Target, the pEK499-p136 HEPN domain-containing protein from Acetobacter nitrogenifigens: MADAYPNAKGRALIFPRAMCLMTAVDLLAKMYDGKDEDKRAGDRFKDFIKFALPTEIYGEDIGATIYEFRNALHHSYQMPVPKSNGKGMQRFFSLIYEVDNHKVSTDLGSKILINFPALHKACEVGFESFKKRLETTNLLSTRQGFEEMFSKYGWMSIG

Starting design, an 83-residue minibinder: MSIKEKAQALIATKGFEGAESVQEFVDFALENKDEFGLTEEDEKELKGIDFSKISEENPPENRKEGIIILLEAIMAILRILNQ

Computed backbone of the complex, before any changes:
């Protein structure tokens, strides 16, 4: 609820939490995509979200929105620059904490709200979906790349 | 800053770099379970993660099982950090 976000100390704690979620998505997107090339980071992130989250619940553009938010976490939340205007209008993300609000994002025009509890739940849904698909399929479109990413990231050295 | 906040900052900075870093966090949380406020259920969940199945002794033939283990570990870490 809004009361669970009462002061600057509580708000400061949700930024690292959001970043932890985003770094988990980054790793799993590499496993899904079968490639870890830096130039594909945005595309694989969005491809993973589209694969893992039902668009009828979260929307067609949710992957792009979450990826833009992920990048804004690196740049003090003054990103992204508006894509299609010639006037240089700035848009901002604002991270909020509303337990009973199930919408991950709310576009208020100059501000896009990201609701942390809903974001966390969306990530859990996506991770469970990926897990279930791994149990039932081989992800044929990325089989060789998946094995390469697992060999690089998915096992531990004997130390 | 609490141990949980320090762990959040470390993960936010370095990211999840693969199975080894995920296991290191699980071990760290278990070693410091009182400071993390782990419930008996949290501890059971973390102890149930069998990282031996994703070591160099478990080559690519176990890739699905290994990734599922990694996913379960990551989800548990994120639940603990977000409590």
């Amino acid at each position: 609820m809004a009361d669970a976000y009462p002061n600057a100390k509580g708000r400061a704690l949700i930024f690292p939490r959001a970043m932890c979620l985003m770094t988990a998505v980054d790793l799993l997107a590499k496993m899904y995509d079968g490639k870890d090339e830096d130039k594909r980071a945005g595309d694989r992130f969005k491809d993973f979200i589209k694969f893992a989250l039902p668009t009828e619940i979260y929307g067609e553009d949710i992957g792009a929105t979450i990826y833009e938010f992920r990048n804004a976490l690196h740049h003090s939340y003054q990103m992204p620059v508006p894509k299609s205007n010639g006037k240089g209008m700035q848009r901002f993300f604002s991270l909020i904490y509303e337990v009973d609000n199930h919408k991950v994002s709310t576009d208020l025009g100059s501000k896009i709200l990201i609701n942390f509890p809903a974001l966390h739940k969306a990530c859990e849904v996506g991770f469970e979906s990926f897990k279930k698909r791994l149990e039932t399929t081989n992800l044929l479109s990325t089989r060789q790349g998946f094995e390469e990413m697992f060999s690089k990231y998915g096992w531990m050295s004997i130390g | 800053m609490s141990i949980k906040e320090k762990a959040q900052a470390l993960i936010a900075t370095k990211g999840f770099e693969g199975a080894e870093s995920v296991q290191e966090f699980v071990d760290f949380a278990l070693e410091n379970k009182d400071e993390f406020g782990l419930t008996e259920e949290d501890e059971k969940e973390l102890k149930g993660i069998d990282f031996s199945k994703i070591s160099e002794e478990n080559p690519p033939e176990n890739r699905k099982e290994g990734i599922i283990i990694l996913l379960e570990a990551i989800m548990a870490i994120l639940r603990i950090l977000n409590q």

The site was a largely helical, hydrophobic surface. The binder's fourth helix ran from target F150 and L134, past K131 and F127, to C20 and R17. Its first helix and the following loop lay along target L13 to L27, while its residues 54 to 57 reached the target's C-terminal end. All structures and binding effects here were computed, and none has been tested experimentally. Mutated positions always belong to the binder, and the residues they touch to the target.

Trial 1 changed L to I at position 71, in the fourth helix, where the leucine sat among target L28, F127, F130 and K131. The modelled interaction got stronger, and this variant became the current lead. Isoleucine kept the same neighbors, so the contacts alone did not explain the gain, though its branching may have fitted the hydrophobic pocket better.

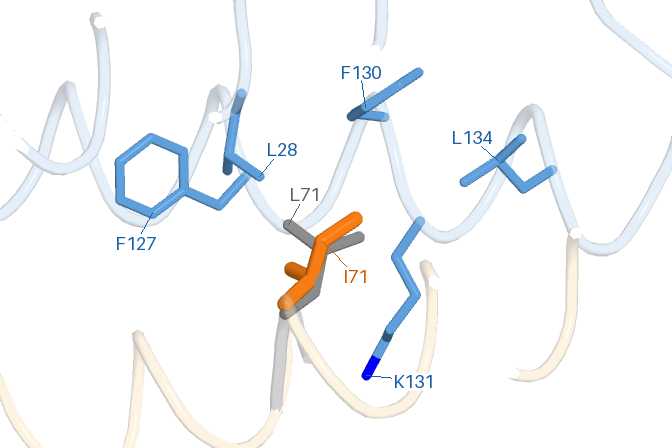
L to I at position 71, with the old side chain in gray, the new one in orange, and target L28, F127, F130, K131 and L134 in blue. The close-ups each come from a single predicted structure, whose polar contacts are dashed; the discussion ignores those that don't recur across predictions.

Trial 2 changed L to V at position 70, which had only grazed target L27, M31 and Y153. Predicted binding was essentially unchanged, and the current lead stayed. Valine settled against M31, apparently an even trade.

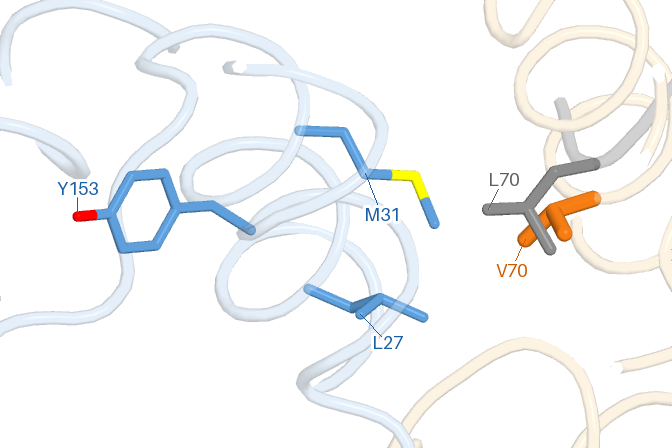
L to V at position 70, beside target L27, M31 and Y153.

In trial 3, N to L at position 82 replaced a residue near the binder's C-terminus that touched target R17, F116 and H120. The modelled interaction held level, so the mutation was not kept. Leucine added L21 to those partners, but binder I71 lost L28, which may have offset it.

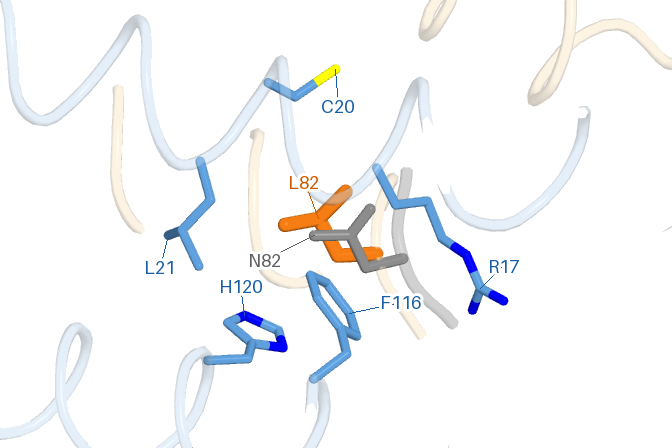
N to L at position 82, with target R17, L21, F116 and H120.

Trial 4 combined A to E at position 9, K to R at 64 and N to L at 82. A9, in the first helix, had no steady partner; K64 hydrogen-bonded to the backbone of target L134 and T137; N82 lay as before. The complex was predicted to be about as stable as the current lead's, and none was retained. E9 reached P16 and L82 kept the asparagine's neighbors, while R64 gained F146 but lost the T137 bond, so the changes may have balanced.

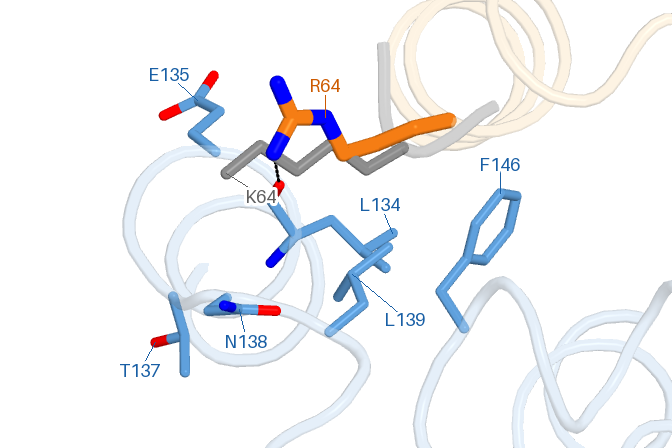
K to R at position 64, near target L134, T137 and F146.

Trial 5 made Q to W at position 8, M to T at 75 and N to D at 82. Q8 had brushed target L13, P16, R17 and C20, M75 rested on F127, and N82 met R17, F116 and H120. The set was predicted to destabilize the complex and was dropped. W8 lay against R17 and C20, and D82 formed a salt bridge with R17 but left F116. T75 traded F127 for E124. Lost contact with aromatic rings plausibly outweighed the new charge pair.

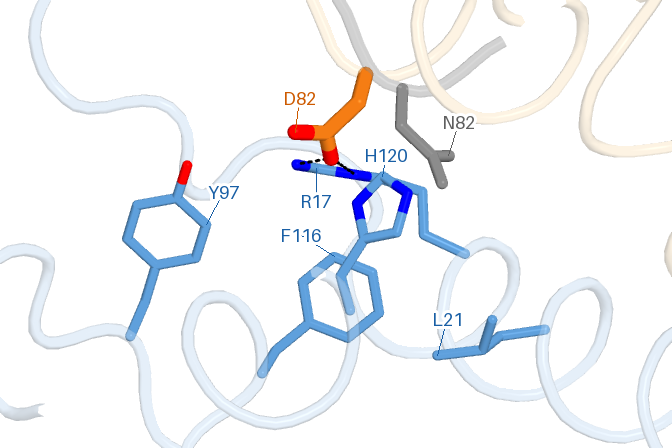
N to D at position 82, with target R17, F116 and H120.

Trial 6 brought F to W at position 16, E to L at 56, I to T at 71 and E to D at 72. In the loops, F16 covered target T23, A24 and L27, and E56 touched W155 and S157. I71 filled its pocket, and E72 formed a salt bridge with K131. The modelled interaction got weaker, leaving the current lead in place. The binder shifted, with W16 and D72 keeping their partners and L56 holding W155. T71 retained only F127, suggesting that a small polar residue underfilled the pocket, although it was not tested alone.

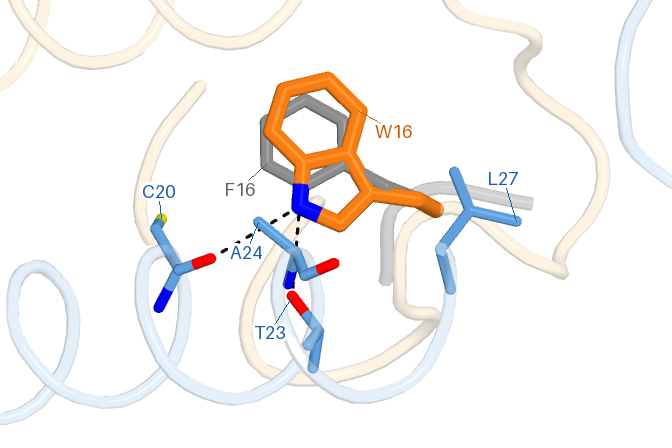
F to W at position 16, against target T23, A24 and L27.

Trial 7 introduced A to E at position 9, E to Q at 17 and L to I at 81. A9 lacked a steady contact, loop residue E17 skimmed target Y153, and L81 was barely within reach of R17 and C20. Together they were predicted to stabilize the complex, and all were carried forward. E9 met P16, I81 rested on C20, and binder Q8 gained R17, while Q17 remained marginal. Closer packing along this target helix may have been the shared benefit.

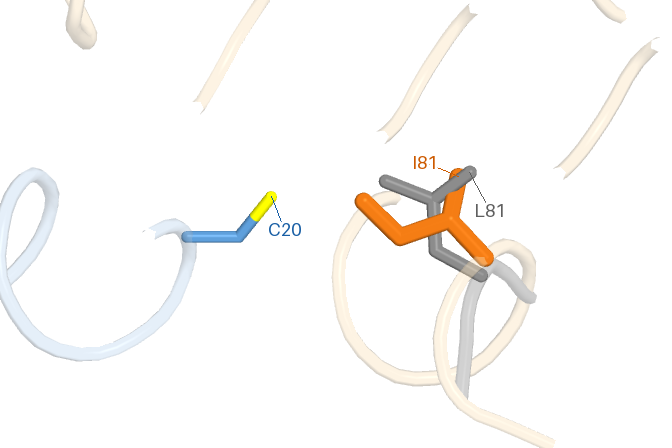
L to I at position 81, next to target C20.

Trial 8 tested E to L at position 9, E to K at 56, I to L at 71 and M to Y at 75. The old residues touched target P16, W155, the pocket around F130, and F127, respectively. The modelled interaction got much weaker, and the variant was discarded. L9 and K56 kept their partners, but L71 lost F127 and K131, and Y75 moved from F127 to E124. Since leucine at 71 had reached F127 in the starting design, the bulky tyrosine may have disturbed the packing there.

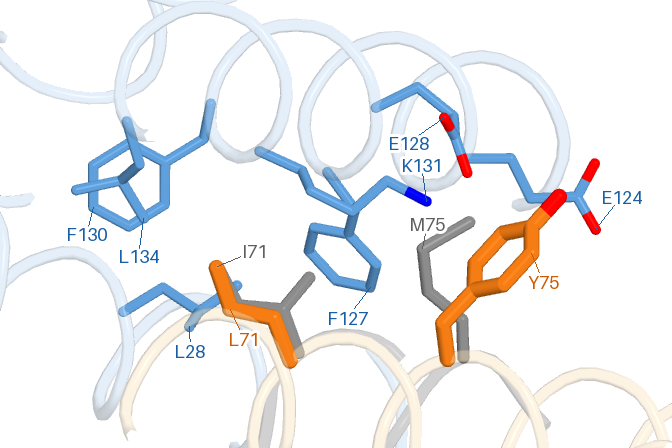
I to L at position 71 and M to Y at 75, around target L28, E124, F127 and F130.

Trial 9 joined I to V at position 54, K to R at 64, I to M at 67 and N to L at 82. I54 touched target M156 and shared a backbone hydrogen bond with it, while K64 bonded to the L134 backbone. I67 sat among M31, L134, F146 and F150, and N82 contacted R17 and F116. Predicted binding strengthened, making this the current lead. M67 extended to W155, which V54 and binder L70 now also touched. R64 bonded to the backbone of both L134 and T137, and L82 met R17, L21 and H120. The mutations at 64 and 82 had brought no gain earlier, so the cluster around W155 was a plausible cause, though not an isolated one.

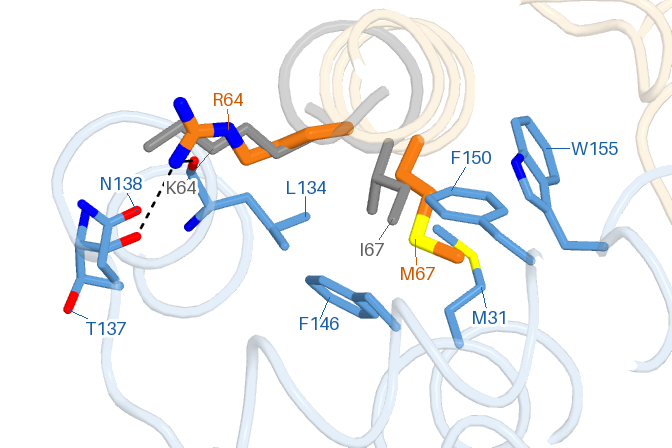
I to M at position 67 and K to R at 64, with target M31, L134, T137, F146, F150 and W155.

Trial 10 changed Q to N at position 8, I to L at 11, G to M at 18 and I to V at 68. Q8 contacted target R17 and C20, I11 touched C20, loop residue G18 grazed L27, and I68 spanned K131, L134 and E135. A large destabilization was predicted, so the current lead stood. The binder moved, L11 added P16 and M18 found Y153, but N8 lost R17 and C20 and V68 lost E135. The shorter side chains may have loosened both helices' hold.

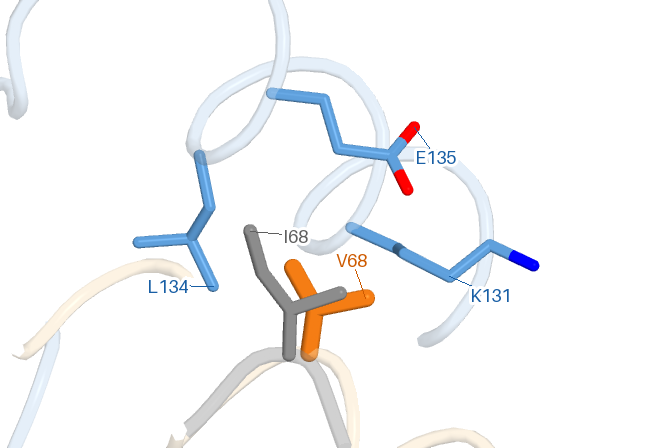
I to V at position 68, facing target K131, L134 and E135.

Trial 11 made E to F at position 9, A to F at 12, T to M at 13 and R to M at 63. E9 touched target P16, A12 sat against M19 and Y77, T13 brushed Y77, and R63 lay on F150. The modelled interaction weakened sharply, and nothing was kept. F9 and M13 found no steady partner, F12 lost Y77, and M63 added E147. The first helix perhaps had too little room for this much bulk.

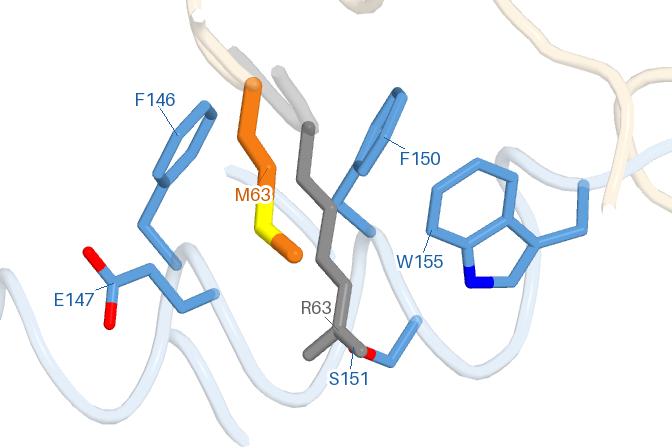
R to M at position 63, near target E147 and F150.

In trial 12 the mutations were E to F at position 9, R to F at 64 and I to A at 74. E9 touched target P16, R64 bonded to the L134 and T137 backbone, and I74 lightly contacted A24, L27 and L28. This set was predicted to destabilize the complex greatly and was set aside. In a shifted pose, F9 lost P16 and A74 met W155. F64 lay among L134, R143, F146 and E147, but its ring could not donate arginine's hydrogen bonds, which may have contributed.

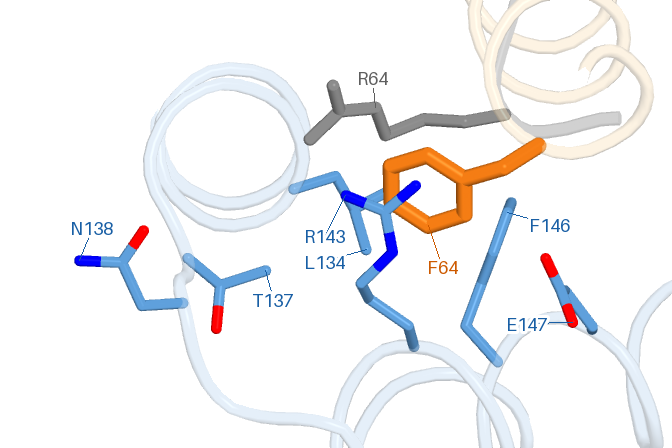
R to F at position 64, with target L134, T137, R143, F146 and E147.

Trial 13 changed A to D at position 19, in the second helix, which by then had no steady target contact. Predicted stability hardly moved, and the current lead remained. Aspartate found no partner either, probably leaving its charge in solvent.

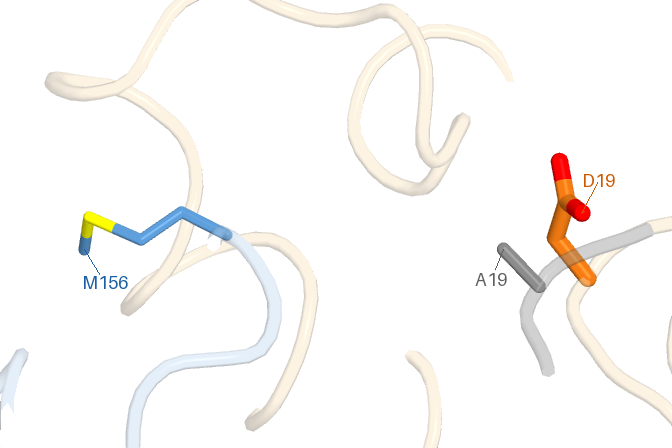
A to D at position 19, shown with target M156.

Trial 14 combined F to M at position 16, R to F at 63, I to V at 68 and I to T at 74. F16 covered target T23, A24 and L27, with a backbone hydrogen bond to T23. R63 touched F150, I68 spanned K131, L134 and E135, and I74 was a marginal contact. The modelled interaction got far weaker, and the variant was dropped. The binder could not be placed reliably, so no new contacts were available to explain the loss.

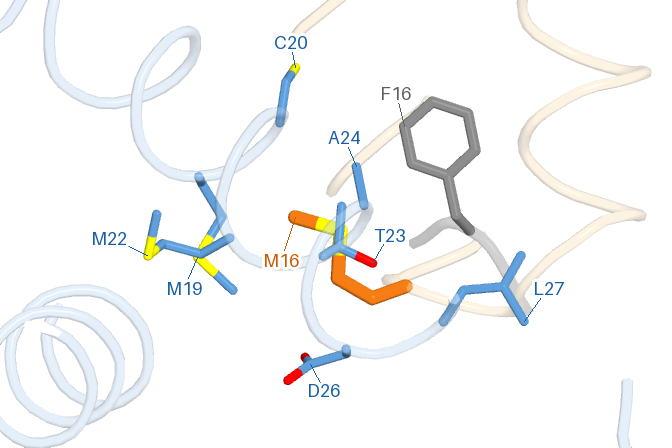
F to M at position 16, overlaid on the earlier design's pose, with target T23, A24 and L27.

Trial 15 tried F to K at position 16, G to I at 66, M to A at 67 and I to R at 68. F16 and I68 lay as before, G66 skimmed target W155, and M67 filled the pocket lined by M31, L134, F146, F150 and W155. The predicted complex was much less stable, so none was adopted. The binder shifted and I66 met F150, but K16 had no steady partner, A67 kept only L134 and F146, and R68 lost L134. Stripping hydrophobic packing from several places at once was the likely cost.

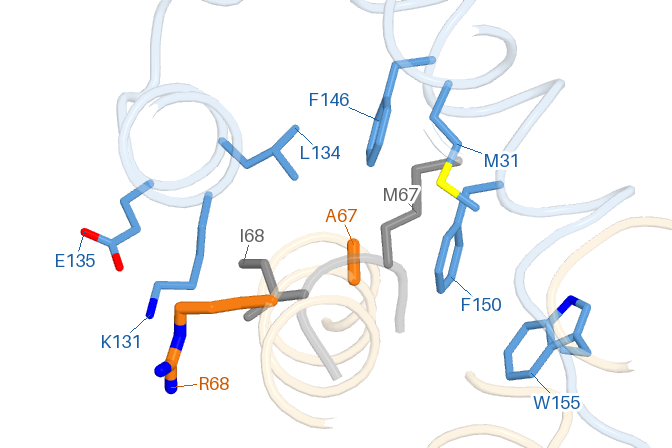
M to A at position 67 and I to R at 68, with target M31, K131, L134, F146, F150 and W155.

Trial 16 made E to L at position 9, G to N at 15 and S to N at 55. E9 touched target P16, while loop residues G15 and S55 only grazed T23 and M156. The modelled interaction stayed about the same, and the current lead was retained. L9 kept P16, N15 met T23 and N55 had no steady contact, suggesting tolerant positions at the rim.

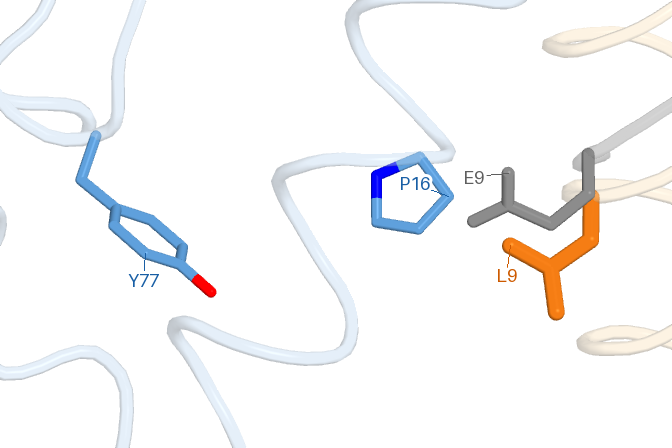
E to L at position 9, beside target P16 and Y77.

The best design was that of trial 9, which also carried the mutations of trials 1 and 7. It had a confidently modelled interface and was predicted to bind far better than the start.

Final sequence: MSIKEKAQELIATKGFQGAESVQEFVDFALENKDEFGLTEEDEKELKGIDFSKVSEENPPENRREGMIILIEAIMAILRIILQ

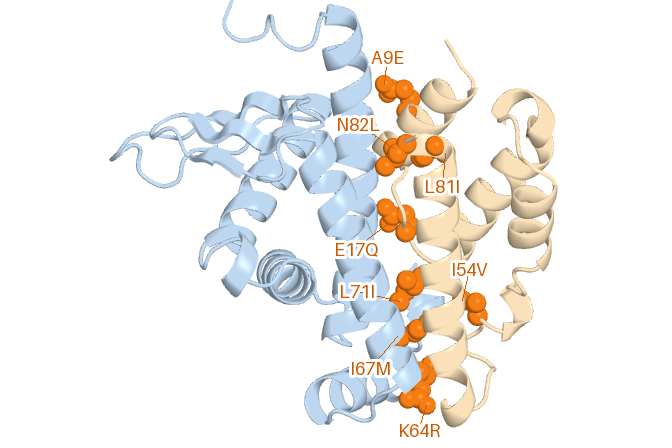
The final complex, with the target in pale blue, the binder in pale orange, and side chains that differ from the start as orange spheres.

For this target, the predictions favored a continuous hydrophobic face on the binder's fourth helix: methionine at 67 reaching target F150 and W155, isoleucine at 68 over L134, isoleucine at 71 beside F130, methionine at 75 on F127, and aliphatic residues at 78, 81 and 82 near C20 and L21. Around it, the best models had a hydrogen-bond donor at 64 for the target's L134 and T137 backbone, an acid at 72 for K131, and phenylalanine at 16 over T23, A24 and L27. Binder positions 15, 19 and 55 accepted the polar replacements tried. The predictions disfavored shrinking the hydrophobic core residues or making them polar, and placing aromatic rings at 9, 12, 64 or 75, although those warnings all came from combined mutations.